The starting design is an 83-residue helical minibinder against a YybH family protein from Nitrogeniibacter aestuarii.

Target: MDKNLQDDIRAIGDVIDTWVEAAKCGDLERIFSLYTDDLVAFDAIGALSFNDLATYRSHWQQCLDMCDGEMIFEMRDRCIEPTGDTALVHYLVRCGGRKPDGSEQTGEMRASVFLRRTSAGWKIRHEHYSMPFDPRDCAPGA

Starting binder: MSKKEELEKLVERIENLSDRYMSKPMSKKVKKFIKEVEEELDDANAIEVLKLLLLYVQISIYFPGMVSDNSPKVFEKMLKKFR

Predicted complex (target, then binder):
Amino acid sequence: MDKNLQDDIRAIGDVIDTWVEAAKCGDLERIFSLYTDDLVAFDAIGALSFNDLATYRSHWQQCLDMCDGEMIFEMRDRCIEPTGDTALVHYLVRCGGRKPDGSEQTGEMRASVFLRRTSAGWKIRHEHYSMPFDPRDCAPGA
Amino acid sequence: MSKKEELEKLVERIENLSDRYMSKPMSKKVKKFIKEVEEELDDANAIEVLKLLLLYVQISIYFPGMVSDNSPKVFEKMLKKFR
């Protein structure tokens, strides 16, 4: 594996790891420092899409304001695929919360994250979080 | 779409989700809060508060364990911004 590819994989992984730690801490300044100005986000909840950073920041803040659990966000099967000045990252994640009594409630999501190389380093250009919908949600009378 | 129609669709969505995915005591609290919002606020402000309520319901379903169990406090905070 050539040195530039190894360096890119490490740098991209550092961006993703920083995002996770910032999300767990509710550190919106840090989270939004990792996005490009023209981010498009498909979050698992809220609006169908977010294509305006101020609106997406308000969405994040509103979610954090409703939460008091300790965030669980544990990746598995992470893959980082840089190609030139773009990169694809995808992973599965166990996500949810831990209550003060030690009980945990979690589900699973999948993520696809696209990054671009910028003069300030690798930044997230697009993120997509989802989980499979329950087919019963589409049935009559559901 | 008129503000009234938007509000009605939003209420329907929140009630369907809460009825299906939340406990009966919690679903009842959600419906009571919807009534309070509709009684206290004009349609435009009610829509904004109920978007927050929808988000609370979605977090409760999809990120269980994260949302505050103190729903009266969370609901009061939603209303405070628009009073």
């Amino acid at each position: 594996m050539d040195k530039n590819l190894q360096d890119d994989i490490r740098a991209i992984g550092d961006v993703i790891d920083t995002w996770v730690e910032a999300a767990k801490c509710g550190d919106l300044e840090r989270i939004f420092s990792l996005y490009t100005d023209d981010l498009v986000a498909f979050d698992a909840i809220g609006a169908l899409s977010f294509n305006d950073l101020a609106t997406y920041r308000s969405h994040w803040q509103q979610c954090l304001d409703m939460c008091d659990g300790e965030m669980i966000f544990e990746m598995r099967d992470r893959c980082i695929e840089p190609t030139g000045d773009t990169a694809l990252v995808h992973y599965l994640v166990r996500c949810g919360g831990r209550k003060p009594d030690g009980s945990e409630q979690t589900g699973e999501m999948r993520a696809s994250v696209f990054l671009r190389r910028t003069s300030a380093g690798w930044k997230i250009r697009h993120e997509h979080y989802s989980m499979p919908f329950d087919p019963r949600d589409c049935a009559p009378g559901a | 779409m008129s503000k009234k129609e938007e509000l009605e669709k939003l209420v329907e969505r929140i009630e369907n989700l809460s009825d299906r995915y939340m406990s009966k005591p919690m679903s009842k609290k959600v419906k009571k809060f919807i009534k309070e919002v509709e009684e206290e606020l004009d349609d435009a402000n009610a829509i904004e508060v109920l978007k927050l309520l929808l988000l609370y319901v979605q977090i409760s379903i999809y990120f269980p364990g994260m949302v505050s169990d103190n729903s009266p406090k969370v609901f009061e905070k939603m209303l405070k911004k628009f009073r």

All structures and outcomes here are computed predictions, untested by experiment.

The binder's third helix lays Leu52, Leu55, Tyr56, Ile59 and Tyr62 across a largely nonpolar target patch that includes Ile45, Cys63, Met66 and Met131. The following loop makes backbone hydrogen bonds with target Asp68, Gly69 and Gly97. From the binder's first helix, Arg20 and Tyr21 reach target Asp137. Each candidate edits the baseline, the best binder so far.

## Candidate 1

Tyr56 to Ile edits a third-helix residue resting on target Met66. It is likely a setback. Isoleucine keeps that contact, but its branched side chain may cover the methionine less well than a flat ring.

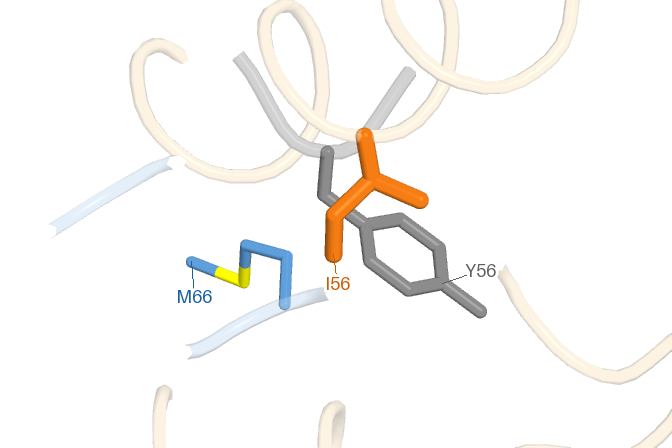
Tyr56 to Ile, old side chain gray and new orange, with target Met66 in blue. Here and below, any dashes link polar atoms that lie close in one sampled model; the description keeps to bonds found in a majority of the models.

## Candidate 2

Binder Gln58, in the third helix, touches target Ile45 and hydrogen-bonds to the Gly46 backbone. Gln58 to Glu appears beneficial to predicted binding and is kept. Both contacts persist, and binder Arg13, Ile59 and Val67 gain others. Why the charge helps is unclear.

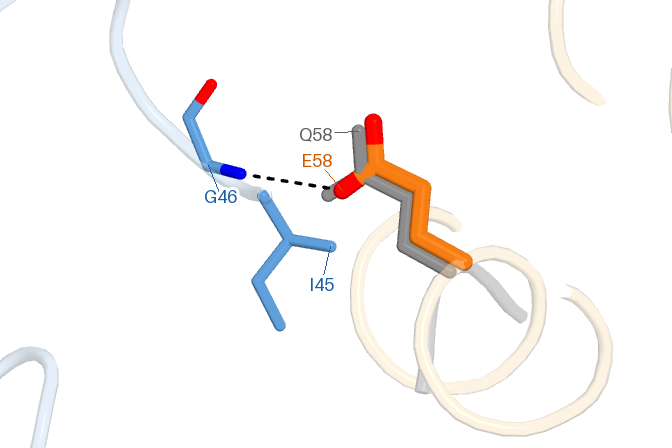
Gln58 to Glu beside target Ile45 and Gly46.

## Candidate 3

Leu55 to Pro comes with Tyr56 to Trp. Both old residues touch target Met66, and the leucine also meets Ile45, Gln62 and Cys63. Predicted binding is far down against the baseline. Both replacements touch only target Met66. Proline probably disrupts the helix, though the edits' effects cannot be separated.

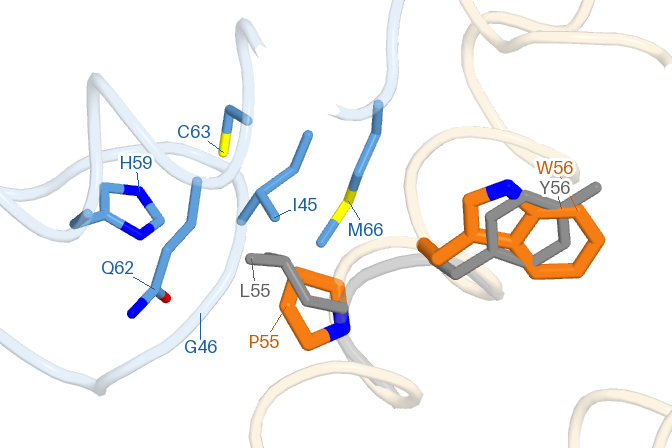
Leu55 to Pro and Tyr56 to Trp near target Ile45, Cys63 and Met66.

## Candidate 4

Asn16 to His edits a first-helix residue without lasting target contact. It makes modelled binding essentially no different and is dropped. Histidine hydrogen-bonds to target Asp137, perhaps only replacing a bond to water.

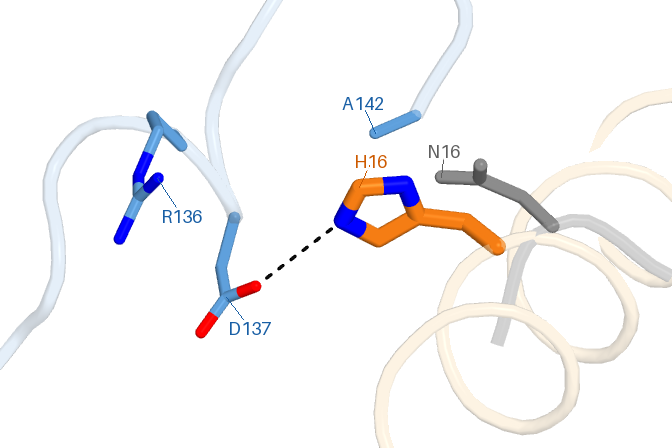
Asn16 to His near target Arg136 and Asp137.

## Candidate 5

Binder Leu55 sits among target Ile45, Gln62, Cys63 and Met66. Leu55 to Phe, placed in the baseline, shifts predicted binding very unfavorably. The ring also reaches target His59, but binder Glu58 loses its hydrogen bond, suggesting that the bulk displaces the helix.

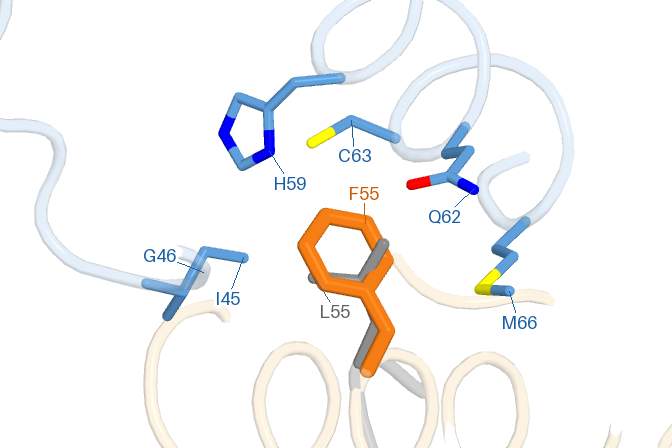
Leu55 to Phe among target Ile45, His59, Cys63 and Met66.

## Candidate 6

Leu52 to Phe enlarges a residue lying against target Gln62 and Met66. It is likely a large setback. The ring keeps both partners, while binder Val67 leaves target Met66. So small a change hardly explains the drop.

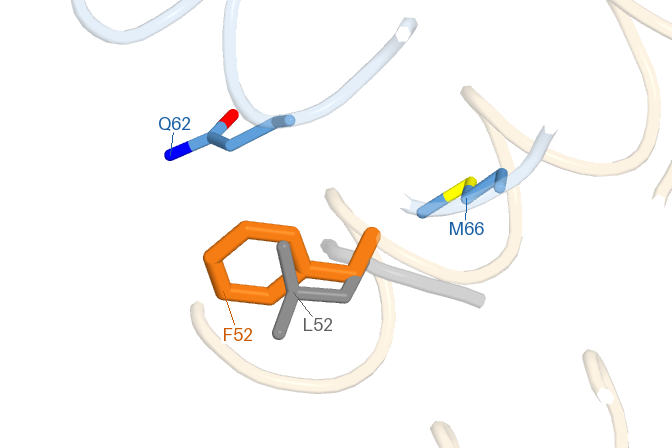
Leu52 to Phe beside target Gln62 and Met66.

## Candidate 7

Binder Ile59 contacts target Ile45, Cys63, Met66 and Cys67. Ile59 to Met appears beneficial to computed binding and joins the baseline. Only the Ile45 and Cys63 contacts remain, so the gain may come from a flexible, unbranched chain fitting more easily.

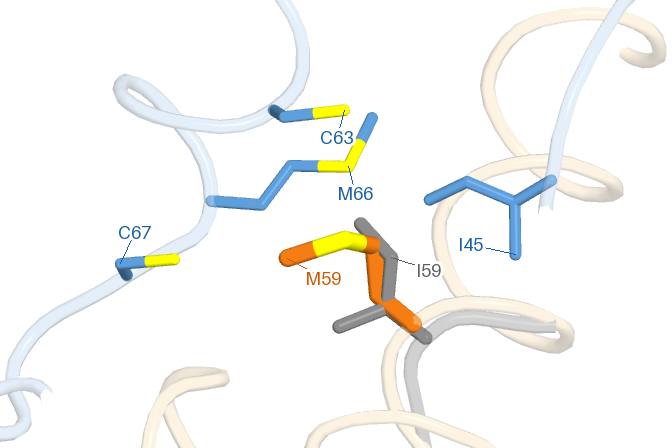
Ile59 to Met among target Ile45, Cys63, Met66 and Cys67.

## Candidate 8

Gly65 to Trp and Ser68 to Tyr edit the loop. Their original backbones bond to target Gln105 and Met66 respectively, and serine touches target Asp68. Predicted binding falls far below the baseline. Tryptophan spreads over target residues including Gly96 and Thr106, and tyrosine meets Lys99, but both bonds disappear. The loop may need small residues here.

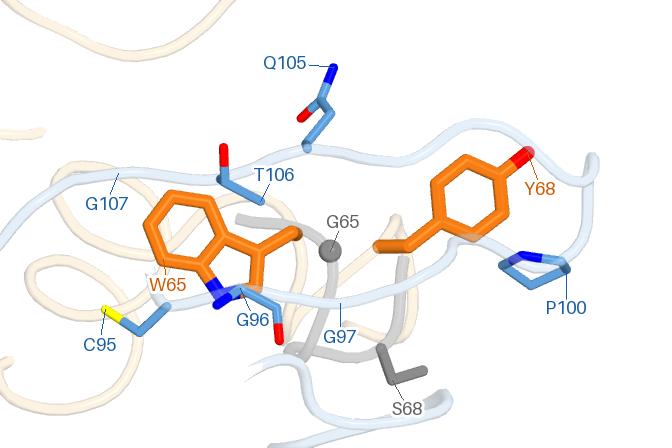
Gly65 to Trp and Ser68 to Tyr near target Gly96, Gly97 and Gln105.

## Candidate 9

Tyr62 to Val is paired with Lys77 to Tyr. Tyr62 touches target Ile45 and Met131, while Lys77, in the fourth helix, has no stable partner. The pair makes predicted binding stronger, and both carry forward. Valine adds target Met109. Tyr77 hydrogen-bonds to target Asp65 and leans on Met66, which binder Val74 now reaches too, plausibly widening the interface.

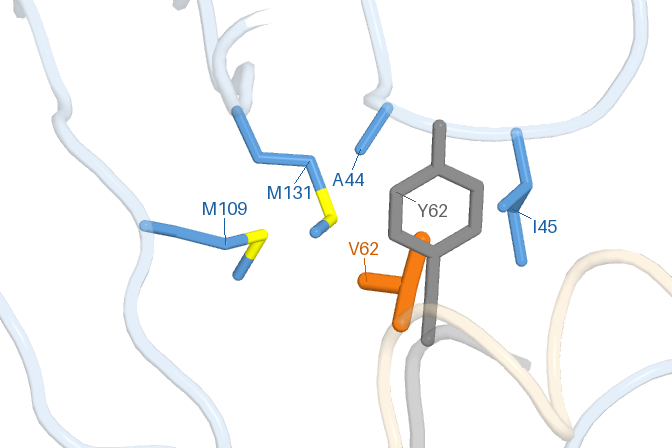
Tyr62 to Val among target Ile45, Met109 and Met131.

## Candidate 10

Leu52 to Ile accompanies Glu58 to Trp. The leucine touches target Gln62, the glutamate target Ile45 and Gly46. Placed in the baseline, these edits shift modelled binding unfavorably. Isoleucine switches to target Met66. Tryptophan keeps Ile45 but loses the Gly46 hydrogen bond, possibly part of the cost.

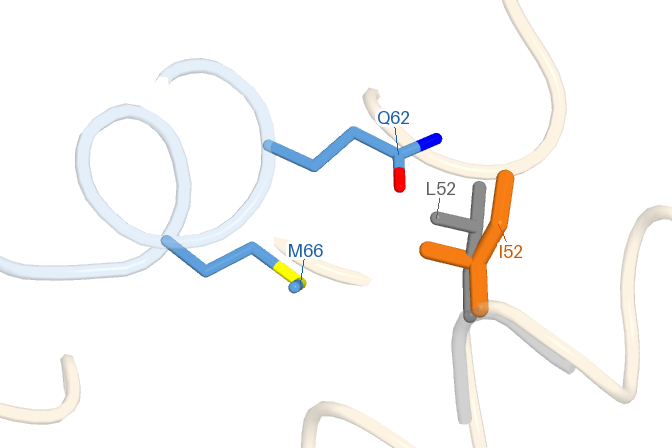
Leu52 to Ile beside target Gln62 and Met66.

## Candidate 11

Asp19 to Glu edits a first-helix residue without steady contact, while Tyr77 to Lys removes the ring on target Asp65 and Met66. Together they are likely a setback. Neither replacement engages the target, and binder Val74 also lets go, making the fourth helix the likelier cause.

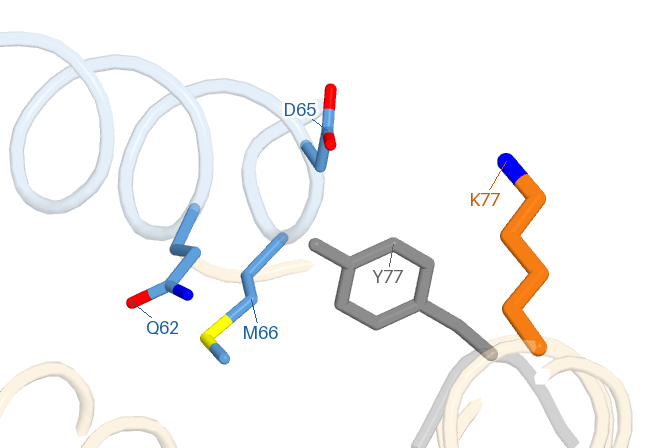
Tyr77 to Lys near target Asp65 and Met66.

## Candidate 12

Val62 to Met comes with Ser68 to Pro. Valine touches target Ile45, Met109 and Met131, and serine bonds to the target's Met66 backbone. The pair appears highly detrimental to predicted binding. Methionine loses Met109. Proline, lacking an amide hydrogen, loses the backbone bond and may distort the loop, whose bond to target Gly69 also goes.

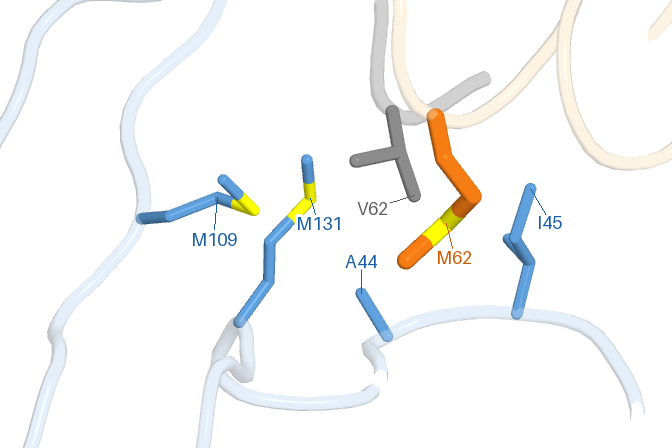
Val62 to Met among target Ile45, Met109 and Met131.

## Candidate 13

Leu55 to Phe returns, with the leucine now touching target Ile45, Cys63 and Met66. Computed binding is far down against the baseline. The ring adds target Gly46, His59 and Gln62, which probably reflects crowding.

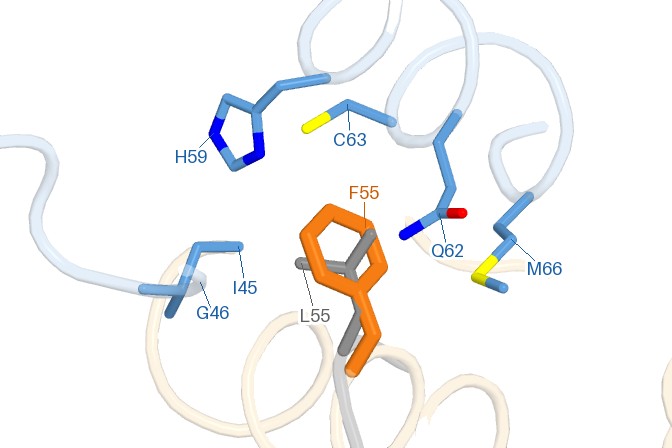
Leu55 to Phe among target Ile45, Gly46, His59 and Gln62.

## Candidate 14

Leu52 to Phe also returns, with the leucine now touching only target Gln62. It makes predicted binding much weaker. The ring reaches target Met66 as binder Val74 and Tyr77 lose it. Poorly accommodated bulk could account for both phenylalanine results at this position.

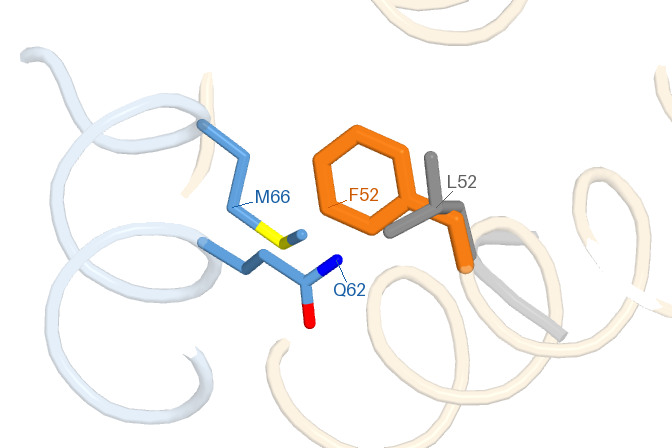
Leu52 to Phe with target Gln62 and Met66.

## Candidate 15

Arg20 to Lys accompanies Pro64 to Phe. Arginine forms salt bridges with target Asp134 and Asp137, while proline touches target Gln105 and Thr106 and bonds to the Gly97 backbone. In the baseline, the pair shifts expected binding very unfavorably. Lysine bridges only Asp137, and phenylalanine loses the backbone bond. Either loss could matter.

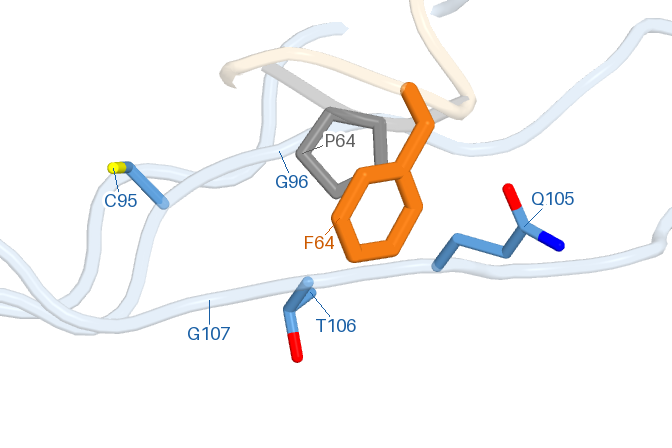
Pro64 to Phe near target Gln105 and Thr106.

## Candidate 16

Met66 to Gly strips a binder loop residue lying across target Cys67, Gly69, Glu70, Met71, Gly96 and Gly97. It is likely a wash and is not kept. Glycine retains only the backbone bond to target Asp68, suggesting that the side chain's many contacts add little overall.

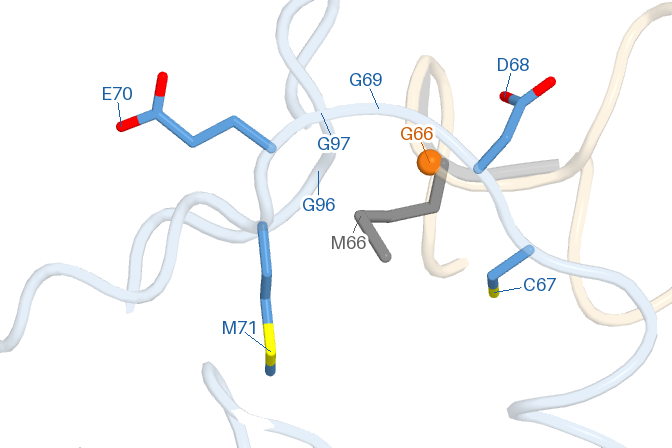
Binder Met66 to Gly beside target Cys67, Asp68 and Met71.

## Candidate 17

Leu55 to Val shortens the residue facing target Ile45, Cys63 and Met66. It appears inconsequential for predicted binding, so leucine stays. Valine loses Cys63 but holds the other two, which seems sufficient.

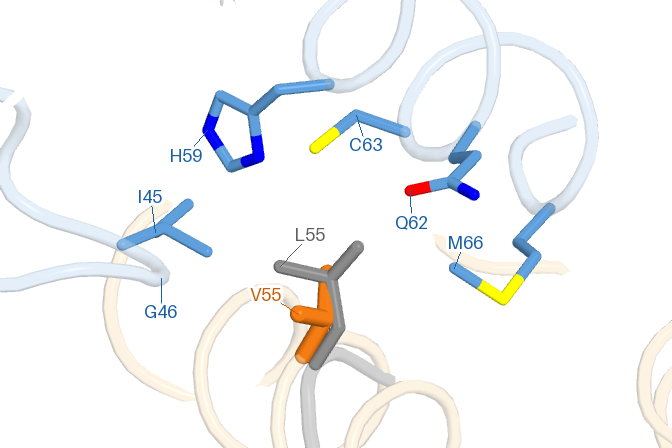
Leu55 to Val among target Ile45, Cys63 and Met66.

## Candidate 18

Met59 to Ile restores the original residue where methionine now touches target Ile45, Cys63 and Cys67. Modelled binding is down against the baseline. Isoleucine reaches only Cys63, and binder Ser68 loses its backbone bond, again suggesting that the flexible chain fits better.

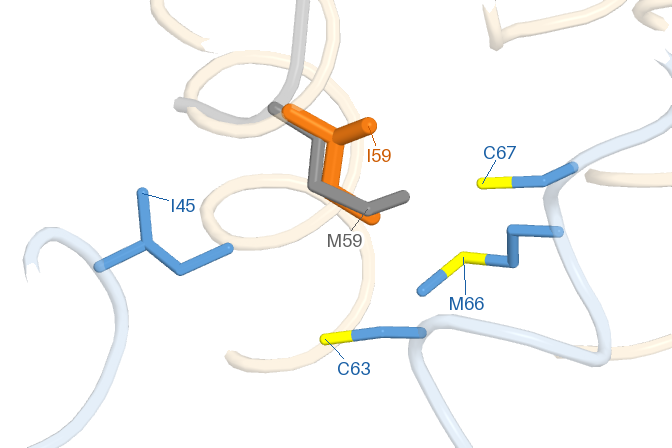
Met59 to Ile among target Ile45, Cys63 and Cys67.

## Candidate 19

Arg20 to Gln is paired with Val67 to Asp. Arginine bridges target Asp134 and Asp137, and valine's backbone bonds to target Lys99. The edits make predicted binding weaker. Glutamine merely grazes Asp137, and aspartate only brushes target Asp68. Lost salt bridges and repulsion between acids may both contribute.

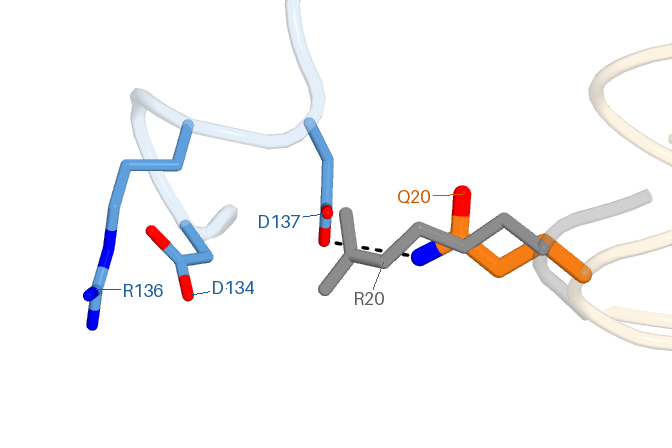
Arg20 to Gln near target Asp134, Arg136 and Asp137.

## The final design

The best design is candidate 9, carrying Gln58 to Glu, Ile59 to Met, Tyr62 to Val and Lys77 to Tyr. It is predicted to bind far better than the start, with a confidently modelled interface.

Final binder: MSKKEELEKLVERIENLSDRYMSKPMSKKVKKFIKEVEEELDDANAIEVLKLLLLYVEMSIVFPGMVSDNSPKVFEYMLKKFR

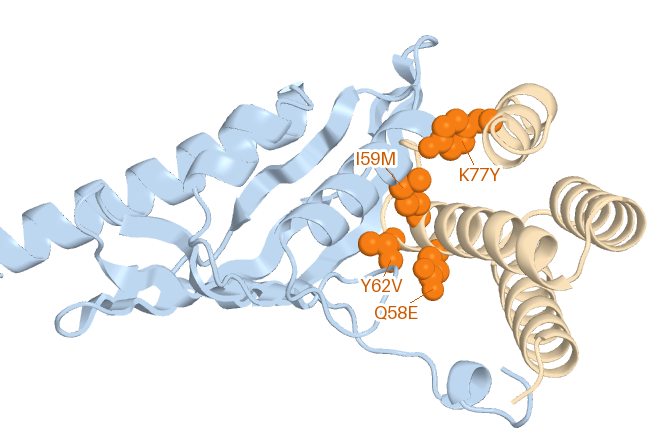
The final complex, target pale blue and binder pale orange, with side chains that differ from the start as orange spheres.

The predictions favor moderately sized nonpolar side chains against the target's Ile45, Cys63 and Met66 patch and its rim: leucine at binder position 52, leucine or valine at 55 and methionine at 59, alongside Tyr56 and Glu58. Binder Val62 and Tyr77 are favored as a pair, reaching target Met109 and Asp65 respectively. Arginine at 20 seems suited to target Asp134 and Asp137, though it is never edited alone.

In the binder's loop, the predictions favor keeping Pro64, Gly65 and Ser68, probably for backbone hydrogen bonding, although that evidence also comes from paired edits. The binder's Met66 side chain looks dispensable. Phenylalanine at 52 or 55 is the clearest thing to avoid, and proline at 55 or 68, bulky rings at 64, 65 or 68, and an acid at 67 are suspect.